Student: The target is Ycf54 from brown algae, the Phaeophyceae. Its site is formed by helices and an adjoining loop.

Target sequence: MNIPKPLTTYYFIVASSEFLLVAEPVEEILRERVQHYRRVKKNIDFWLVQSPKFLESAQLTDLQTKLKQAKITNECSAIVSVDKTFITWLKLRLNNVAMGSFIAPTGDITSPLASNLKVDEILK

Starting minibinder: SDELVERVIERLEKTVKQQRKPEAYSFLKLEPLPGPPVSVRVRVARASDPDNIVEITLPVTEEHLTSRGGFYDLMYDVLDKVVEVLQ

This is the structural model for those sequences.
């Protein structure tokens, strides 16, 4: 009998990659937050994900529709965390981003410190 | 000193208010509370519910008052609480 893997709710903001990675100073914002976490000895629990496969999940059908209606045809990127407050802060700080959540097995998102995360397998 | 605390809290309020999309709240005010220990009172109301002012108190350490890293650590503590109210 297999022990079921625990499930975690992951929160995210998503936008076109051009907006999120080029037009906004997102890298600096995330770097400032990393520095704060290190000073207070908090583990990093957020990730930058390019071309997130989790957007194809059945859990996100409404978001998929909204993106299609907004005619977002270019590559998207996302910032993902288990911390809802952190993602809400990003939603409030950044223009033109959408917010959502999904449920996945705990630990399926790769290292939050990776600079270029293409996580193909999060929601297979 | 009381003067240092007031200056830091005033700068903190300005820094927190410089976040994008300030329209998410109708009211945000930070006030020092005398010590010991010193603390900051954060009062915030959602734009959608402006008559409901939520009050939160956070401790203020000497490091918050005297170092740049400490100031930003306090700023993020305040921001996180404000965001929790606005959710």
């Amino acid at each position: 009998m297999n022990i079921p893997k625990p499930l975690t709710t992951y929160y995210f903001i998503v936008a076109s990659s051009e907006f999120l990675l080029v037009a906004e100073p997102v890298e600096e914002i995330l770097r400032e937050r990393v520095q704060h976490y290190r000073r207070v000895k908090k583990n990093i629990d957020f990730w930058l994900v390019q071309s997130p496969k989790f957007l194809e999940s059945a859990q996100l059908t409404d978001l998929q529709t909204k993106l299609k209606q907004a005619k977002i045809t270019n590559e998207c990127s996302a910032i993902v965390s288990v911390d809802k407050t952190f993602i809400t802060w990003l939603k409030l700080r950044l223009n033109n981003v959408a917010m959502g959540s999904f449920i996945a097995p705990t630990g399926d998102i790769t290292s939050p410190l990776a600079s270029n995360l293409k996580v193909d397998e999060i929601l297979k | 000193s009381d003067e240092l605390v007031e200056r830091v809290i005033e700068r903190l309020e300005k820094t927190v208010k410089q976040q994008r999309k300030p329209e998410a709240y109708s009211f945000l005010k930070l006030e020092p509370l005398p010590g010991p220990p010193v603390s900051v009172r954060v009062r915030v109301a959602r734009a959608s519910d402006p008559d409901n002012i939520v009050e939160i108190t956070l401790p203020v350490t000497e490091e918050h008052l005297t170092s740049r890293g400490g100031f930003y650590d306090l700023m993020y503590d305040v921001l996180d609480k404000v965001v929790e109210v606005l959710q």

How do the two meet?

Tutor: The binder's third helix runs from a polar patch around target Arg33 and His36 to a more hydrophobic one around target Trp89 and Leu92. The end of its first helix and the following loop lie near target Arg93. All structures and outcomes here come from computation, not from laboratory measurement.

Student: Each round starts from the best design so far. What does Y72K do?

Tutor: It strengthens predicted binding and is kept. Tyr72, in the binder's third helix, only grazes target Arg39. Lysine instead rests against target Glu32 and forms a salt bridge with it, a pairing of opposite charges that probably explains the gain.

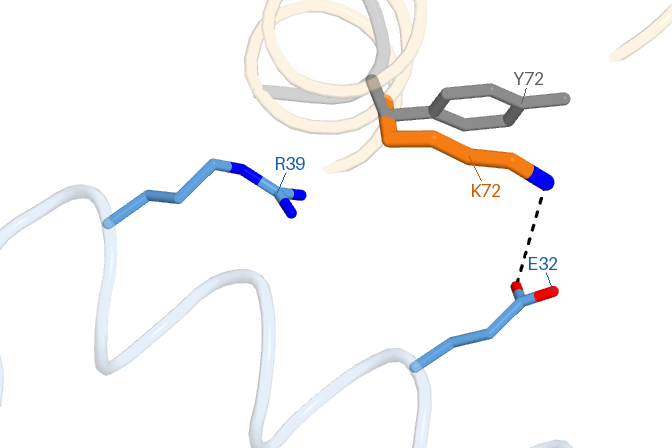
Y72K beside target Glu32 and Arg39, with the old side chain gray, the new one orange and target residues blue. Throughout, dashed lines are the polar contacts of just the one model drawn; the text counts only contacts that most of the models share.

Student: What about L33E, in the binder's first strand?

Tutor: Predicted binding hardly changes, so leucine stays. Neither side chain makes a steady contact with the target, leaving the new charge without a partner there.

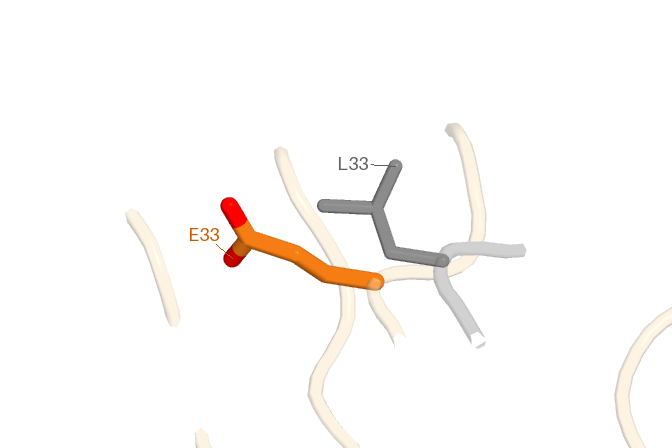
L33E, with no target residue near enough to draw.

Student: And L86K, in the third helix?

Tutor: Predicted binding is much weaker, and the edit is dropped. Binder Leu86 lies against target Leu92, whereas lysine finds no lasting contact. Binder Gln87 also loses its packing against target Thr88. A charged side chain seems a poor substitute in this hydrophobic pairing.

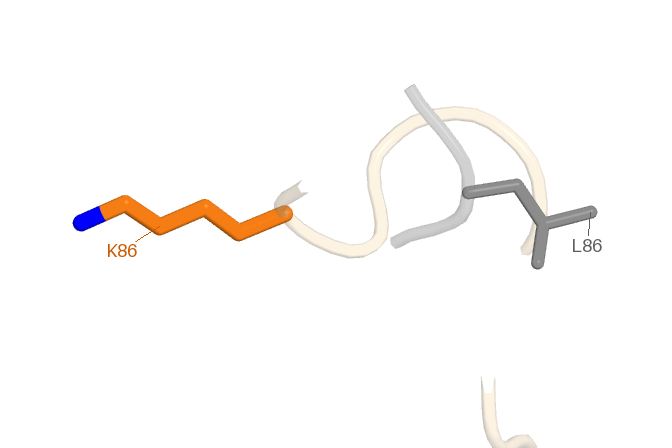
L86K, with the old binder superimposed on the new pose.

Student: How does K72R fare?

Tutor: It makes predicted binding much weaker, so lysine remains. Arginine still touches target Glu32, but the salt bridge is gone, as is the hydrogen bond from the backbone of binder Gly69 to target Arg39. Positive charge alone is apparently not enough, and arginine's broad, flat tip may fit less well.

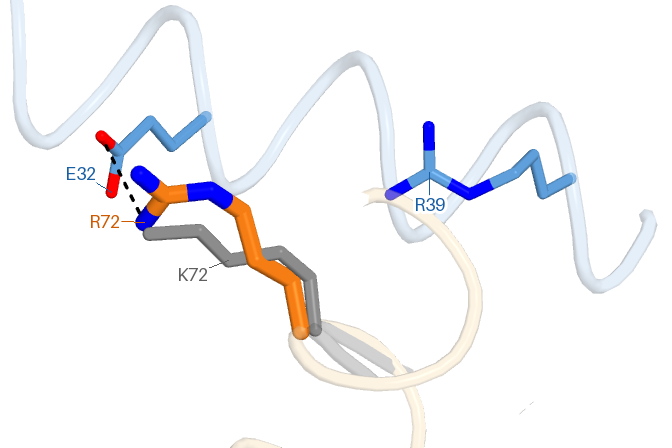
K72R with target Glu32 and Arg39.

Student: What happens with D77R and E84V together?

Tutor: Predicted binding becomes far weaker, and neither is kept. In the binder's third helix, Asp77 brushes target His36 and Glu84 rests on target Thr85. After the edits, the binder cannot be placed reliably, so there are no new contacts to interpret and neither edit can be singled out.

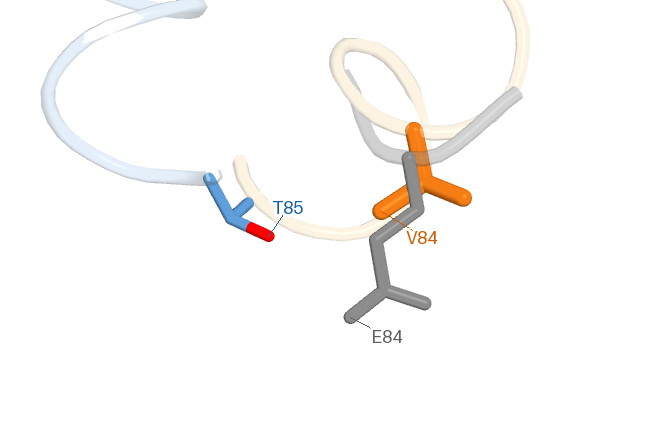
E84V next to target Thr85.

Student: And E10K with Q19N, both in the first helix?

Tutor: The pair gives stronger predicted binding and joins the best design so far. Binder Gln19 by now only skims target Trp89 and Arg93, while the shorter asparagine hydrogen-bonds to that tryptophan. Binder position 10 has no steady target contact before or after. The new bond is a plausible cause, but the edits are not tried separately.

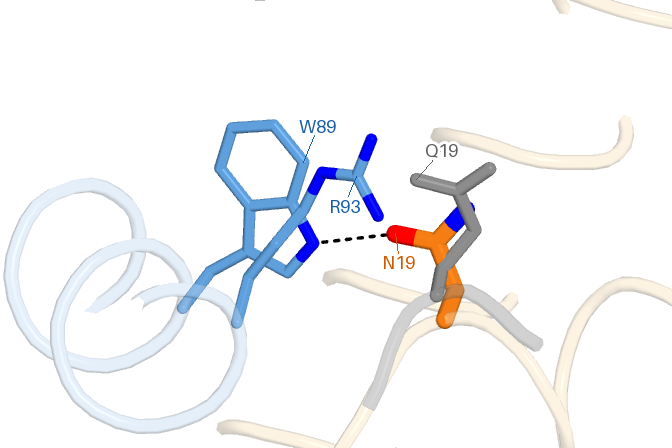
Q19N with target Trp89 and Arg93.

Student: What comes of V83M plus L86A?

Tutor: Much weaker predicted binding, so both are discarded. Binder Val83 nestles among target Thr85, Thr88 and Trp89, and binder Leu86 meets target Leu92. The edited binder has no dependable placement. Methionine may crowd one spot while alanine leaves a gap at the other, though their effects cannot be separated.

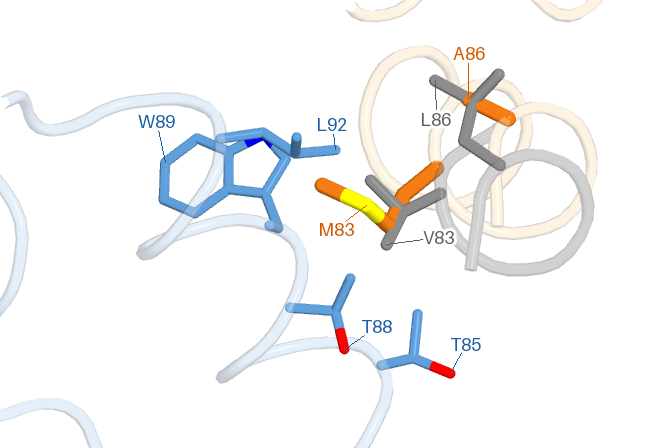
V83M and L86A with target Thr85, Thr88, Trp89 and Leu92.

Student: What does R20L do, in the loop after the first helix?

Tutor: Predicted binding is much stronger, and leucine is carried forward. Arginine only grazes target Leu92, and leucine lightly touches target Trp89, Leu92 and Arg93. The clearer changes are next door. Binder Asn19 now bonds to target Trp89 through a backbone hydrogen bond, replacing the earlier one, and binder Lys21 gains packing against target Arg93 and a hydrogen bond to the backbone of target Leu94.

Binder Tyr76 loses its packing against target Trp89, and binder Gln87 its bond to target Thr88. Even so, removing a positive charge near target Lys91 and Arg93 may let the loop settle better.

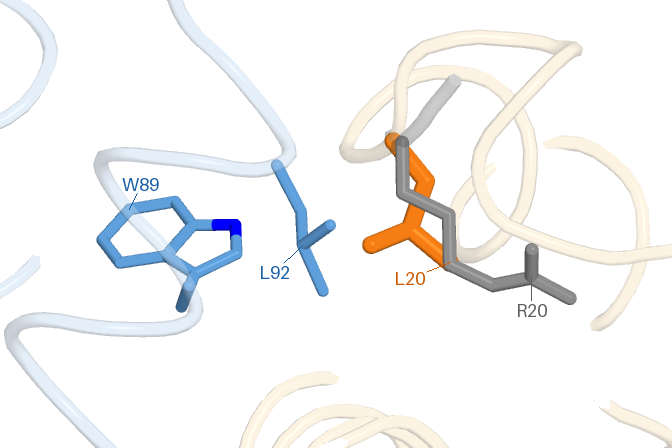
R20L near target Trp89 and Leu92.

Student: And L20K at the same position?

Tutor: That leaves predicted binding far weaker, so leucine stays. Lysine merely brushes target Leu92. Binder Asn19 reverts to its earlier bond, and binder Lys21 stops packing against target Arg93 and Leu94. The contacts lost in the previous round return without compensating. Both positive side chains fare poorly here, which supports the charge explanation.

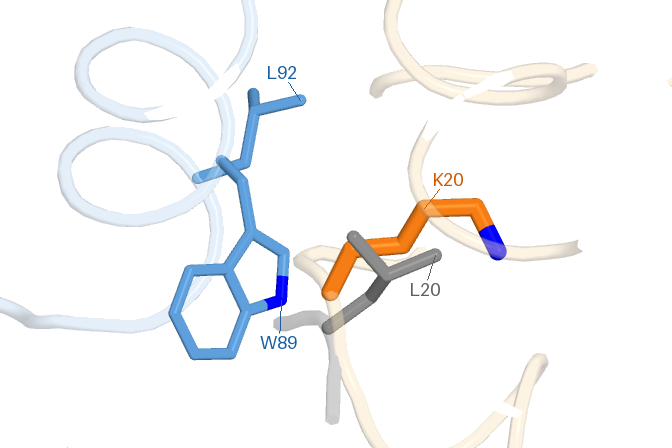
L20K near target Trp89 and Leu92.

Student: What about Q87L, at the binder's C-terminus?

Tutor: Predicted binding is about the same, and glutamine is retained. It hydrogen-bonds to target Thr85 and lies against target Thr88, while leucine leans on target Lys84 and Thr88. The added packing may offset the lost bond.

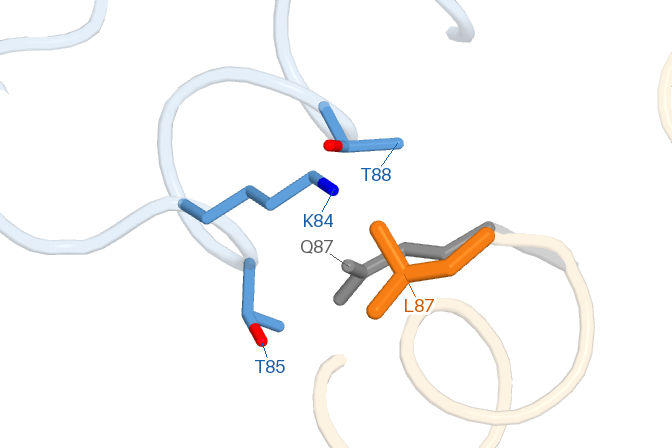
Q87L with target Lys84, Thr85 and Thr88.

Student: How does the round with R46K and E84L turn out?

Tutor: There is no clear change in predicted binding, so neither is adopted. Binder position 46, in a loop, makes no steady target contact either way. Leucine at binder position 84 rests on target Thr85 as glutamate does, suggesting that this contact needs no charge.

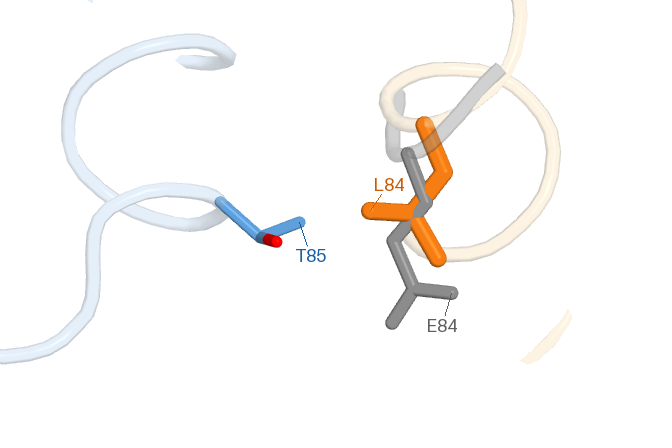
E84L beside target Thr85.

Student: And K21R with E84Q?

Tutor: Predicted binding holds level, and the best design so far stands. Like lysine, arginine hydrogen-bonds to the backbone of target Leu94, keeps the backbone-to-backbone bond with target Leu92 and sits near the like charge of target Lys91. It adds a bond to that residue's backbone and shifts some packing from target Leu94 to Asn95. Binder Gln84 preserves the contact with target Thr85, so both replacements seem to do much the same job as before.

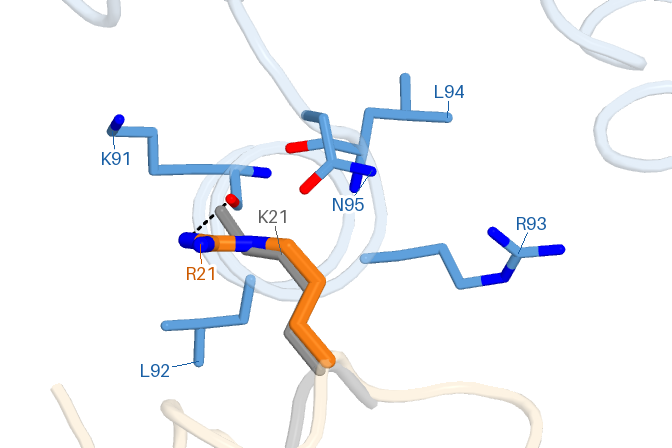
K21R along the target stretch from Lys91 to Asn95.

Student: What does L20M do?

Tutor: It leaves predicted binding essentially unchanged, so leucine remains. Methionine lightly touches target Leu92 and Arg93. Binder Lys21 loses its packing against target Arg93, while binder Gln87 regains its bond to target Thr88. This position appears to suit an uncharged, hydrophobic side chain without demanding an exact shape.

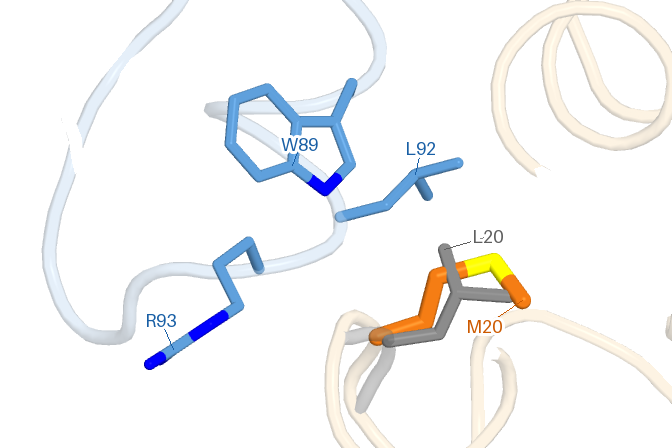
L20M with target Trp89, Leu92 and Arg93.

Student: Back in the third helix, what about D80Y?

Tutor: Predicted binding is weaker, and the edit is set aside. Binder Asp80 forms a salt bridge with target Arg33. Tyrosine makes a hydrogen bond instead and reaches target Thr85 and Phe86. Meanwhile, binder Asp73 loses packing against target Arg39 and Val40, and binder Tyr76 against target Arg33. The ring's new contacts probably fail to repay the lost charge pair and the disturbance along the helix.

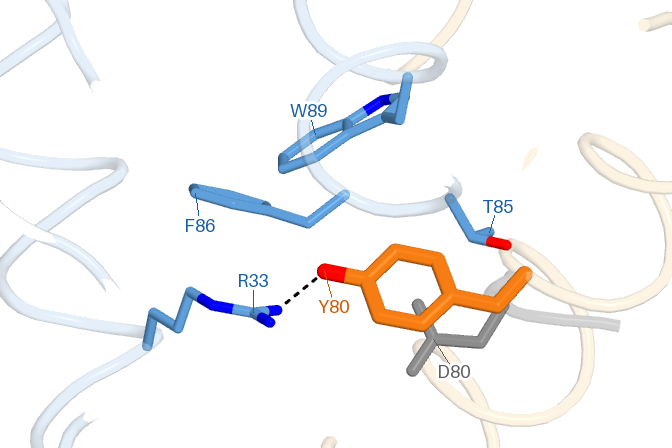
D80Y with target Arg33, Thr85, Phe86 and Trp89.

Student: And D73Y?

Tutor: Here predicted binding is much weaker, so aspartate stays. Binder Asp73 hydrogen-bonds to target His36, forms a salt bridge with target Arg39, and lies against both and target Val40. Tyrosine keeps only the packing against the latter two. Binder Gly69 also loses its backbone bond to target Arg39, and binder Glu84 its contact with target Thr85. A small acid seems to suit this spot far better than a neutral ring.

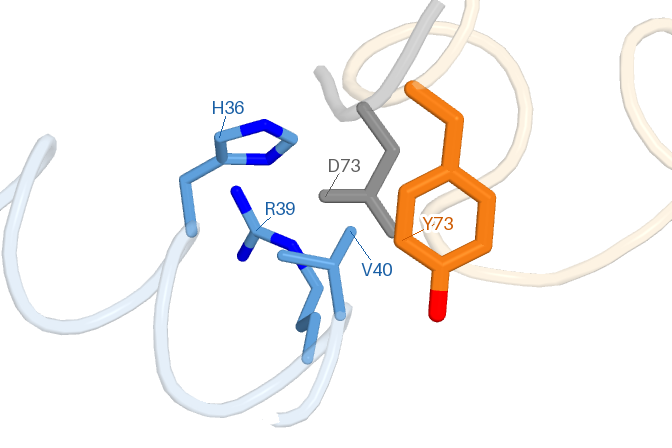
D73Y with target His36, Arg39 and Val40.

Student: How does L79I compare?

Tutor: Predicted binding barely moves, and leucine is kept. Both isomers sit against target Trp89. Elsewhere, binder Lys21 and Gln87 gain hydrogen bonds and binder Asp73 loses its packing against target Val40, with no evident net effect.

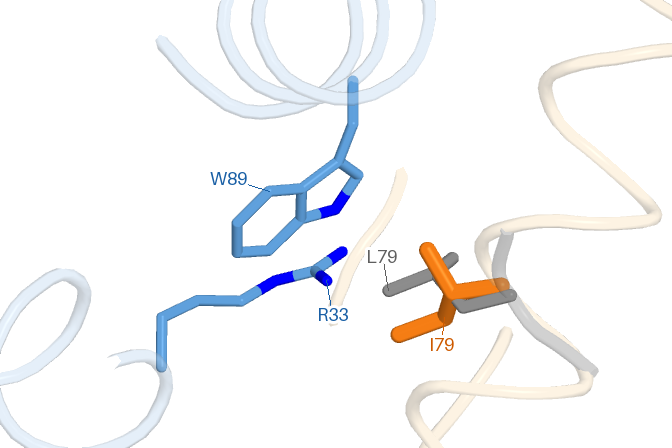
L79I near target Arg33 and Trp89.

Student: Which design is best overall?

Tutor: The one carrying E10K, Q19N, R20L and Y72K. Its predicted binding is much stronger than the starting design's, and its interface is modelled with confidence.

Final sequence: SDELVERVIKRLEKTVKQNLKPEAYSFLKLEPLPGPPVSVRVRVARASDPDNIVEITLPVTEEHLTSRGGFKDLMYDVLDKVVEVLQ

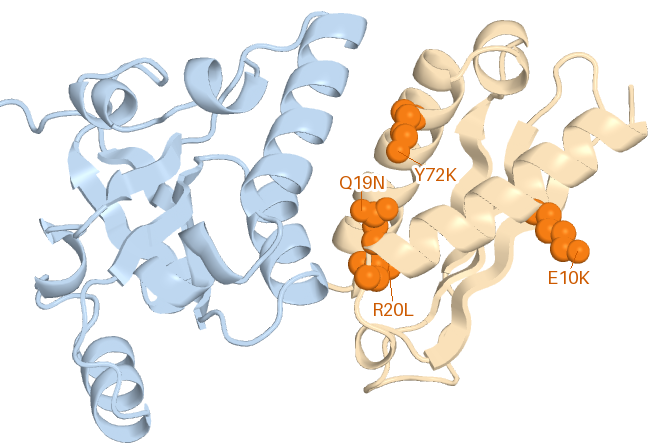
The final complex, with the target pale blue, the binder pale orange and side chains that differ from the start as orange spheres.

Student: So what does this target want from a binder?

Tutor: Along the third helix, the predictions favor matched charges: binder Lys72 for target Glu32, binder Asp73 for target His36 and Arg39, and binder Asp80 for target Arg33, with binder Tyr76 packed among them. Further along, they favor aliphatic side chains at binder positions 79, 83 and 86, covering target Trp89 and Leu92.

Around the binder's loop, they favor leucine or methionine at position 20, with Lys21 bonding to the target backbone. Binder Asn19 reaches target Trp89, though its benefit is seen only together with E10K. Binder positions 84 and 87 appear more tolerant.

The predictions argue against positive charge at binder position 20, lysine at 86, arginine at 72 and tyrosine in place of the aspartates at 73 or 80. They also disfavor the pairs D77R with E84V and V83M with L86A.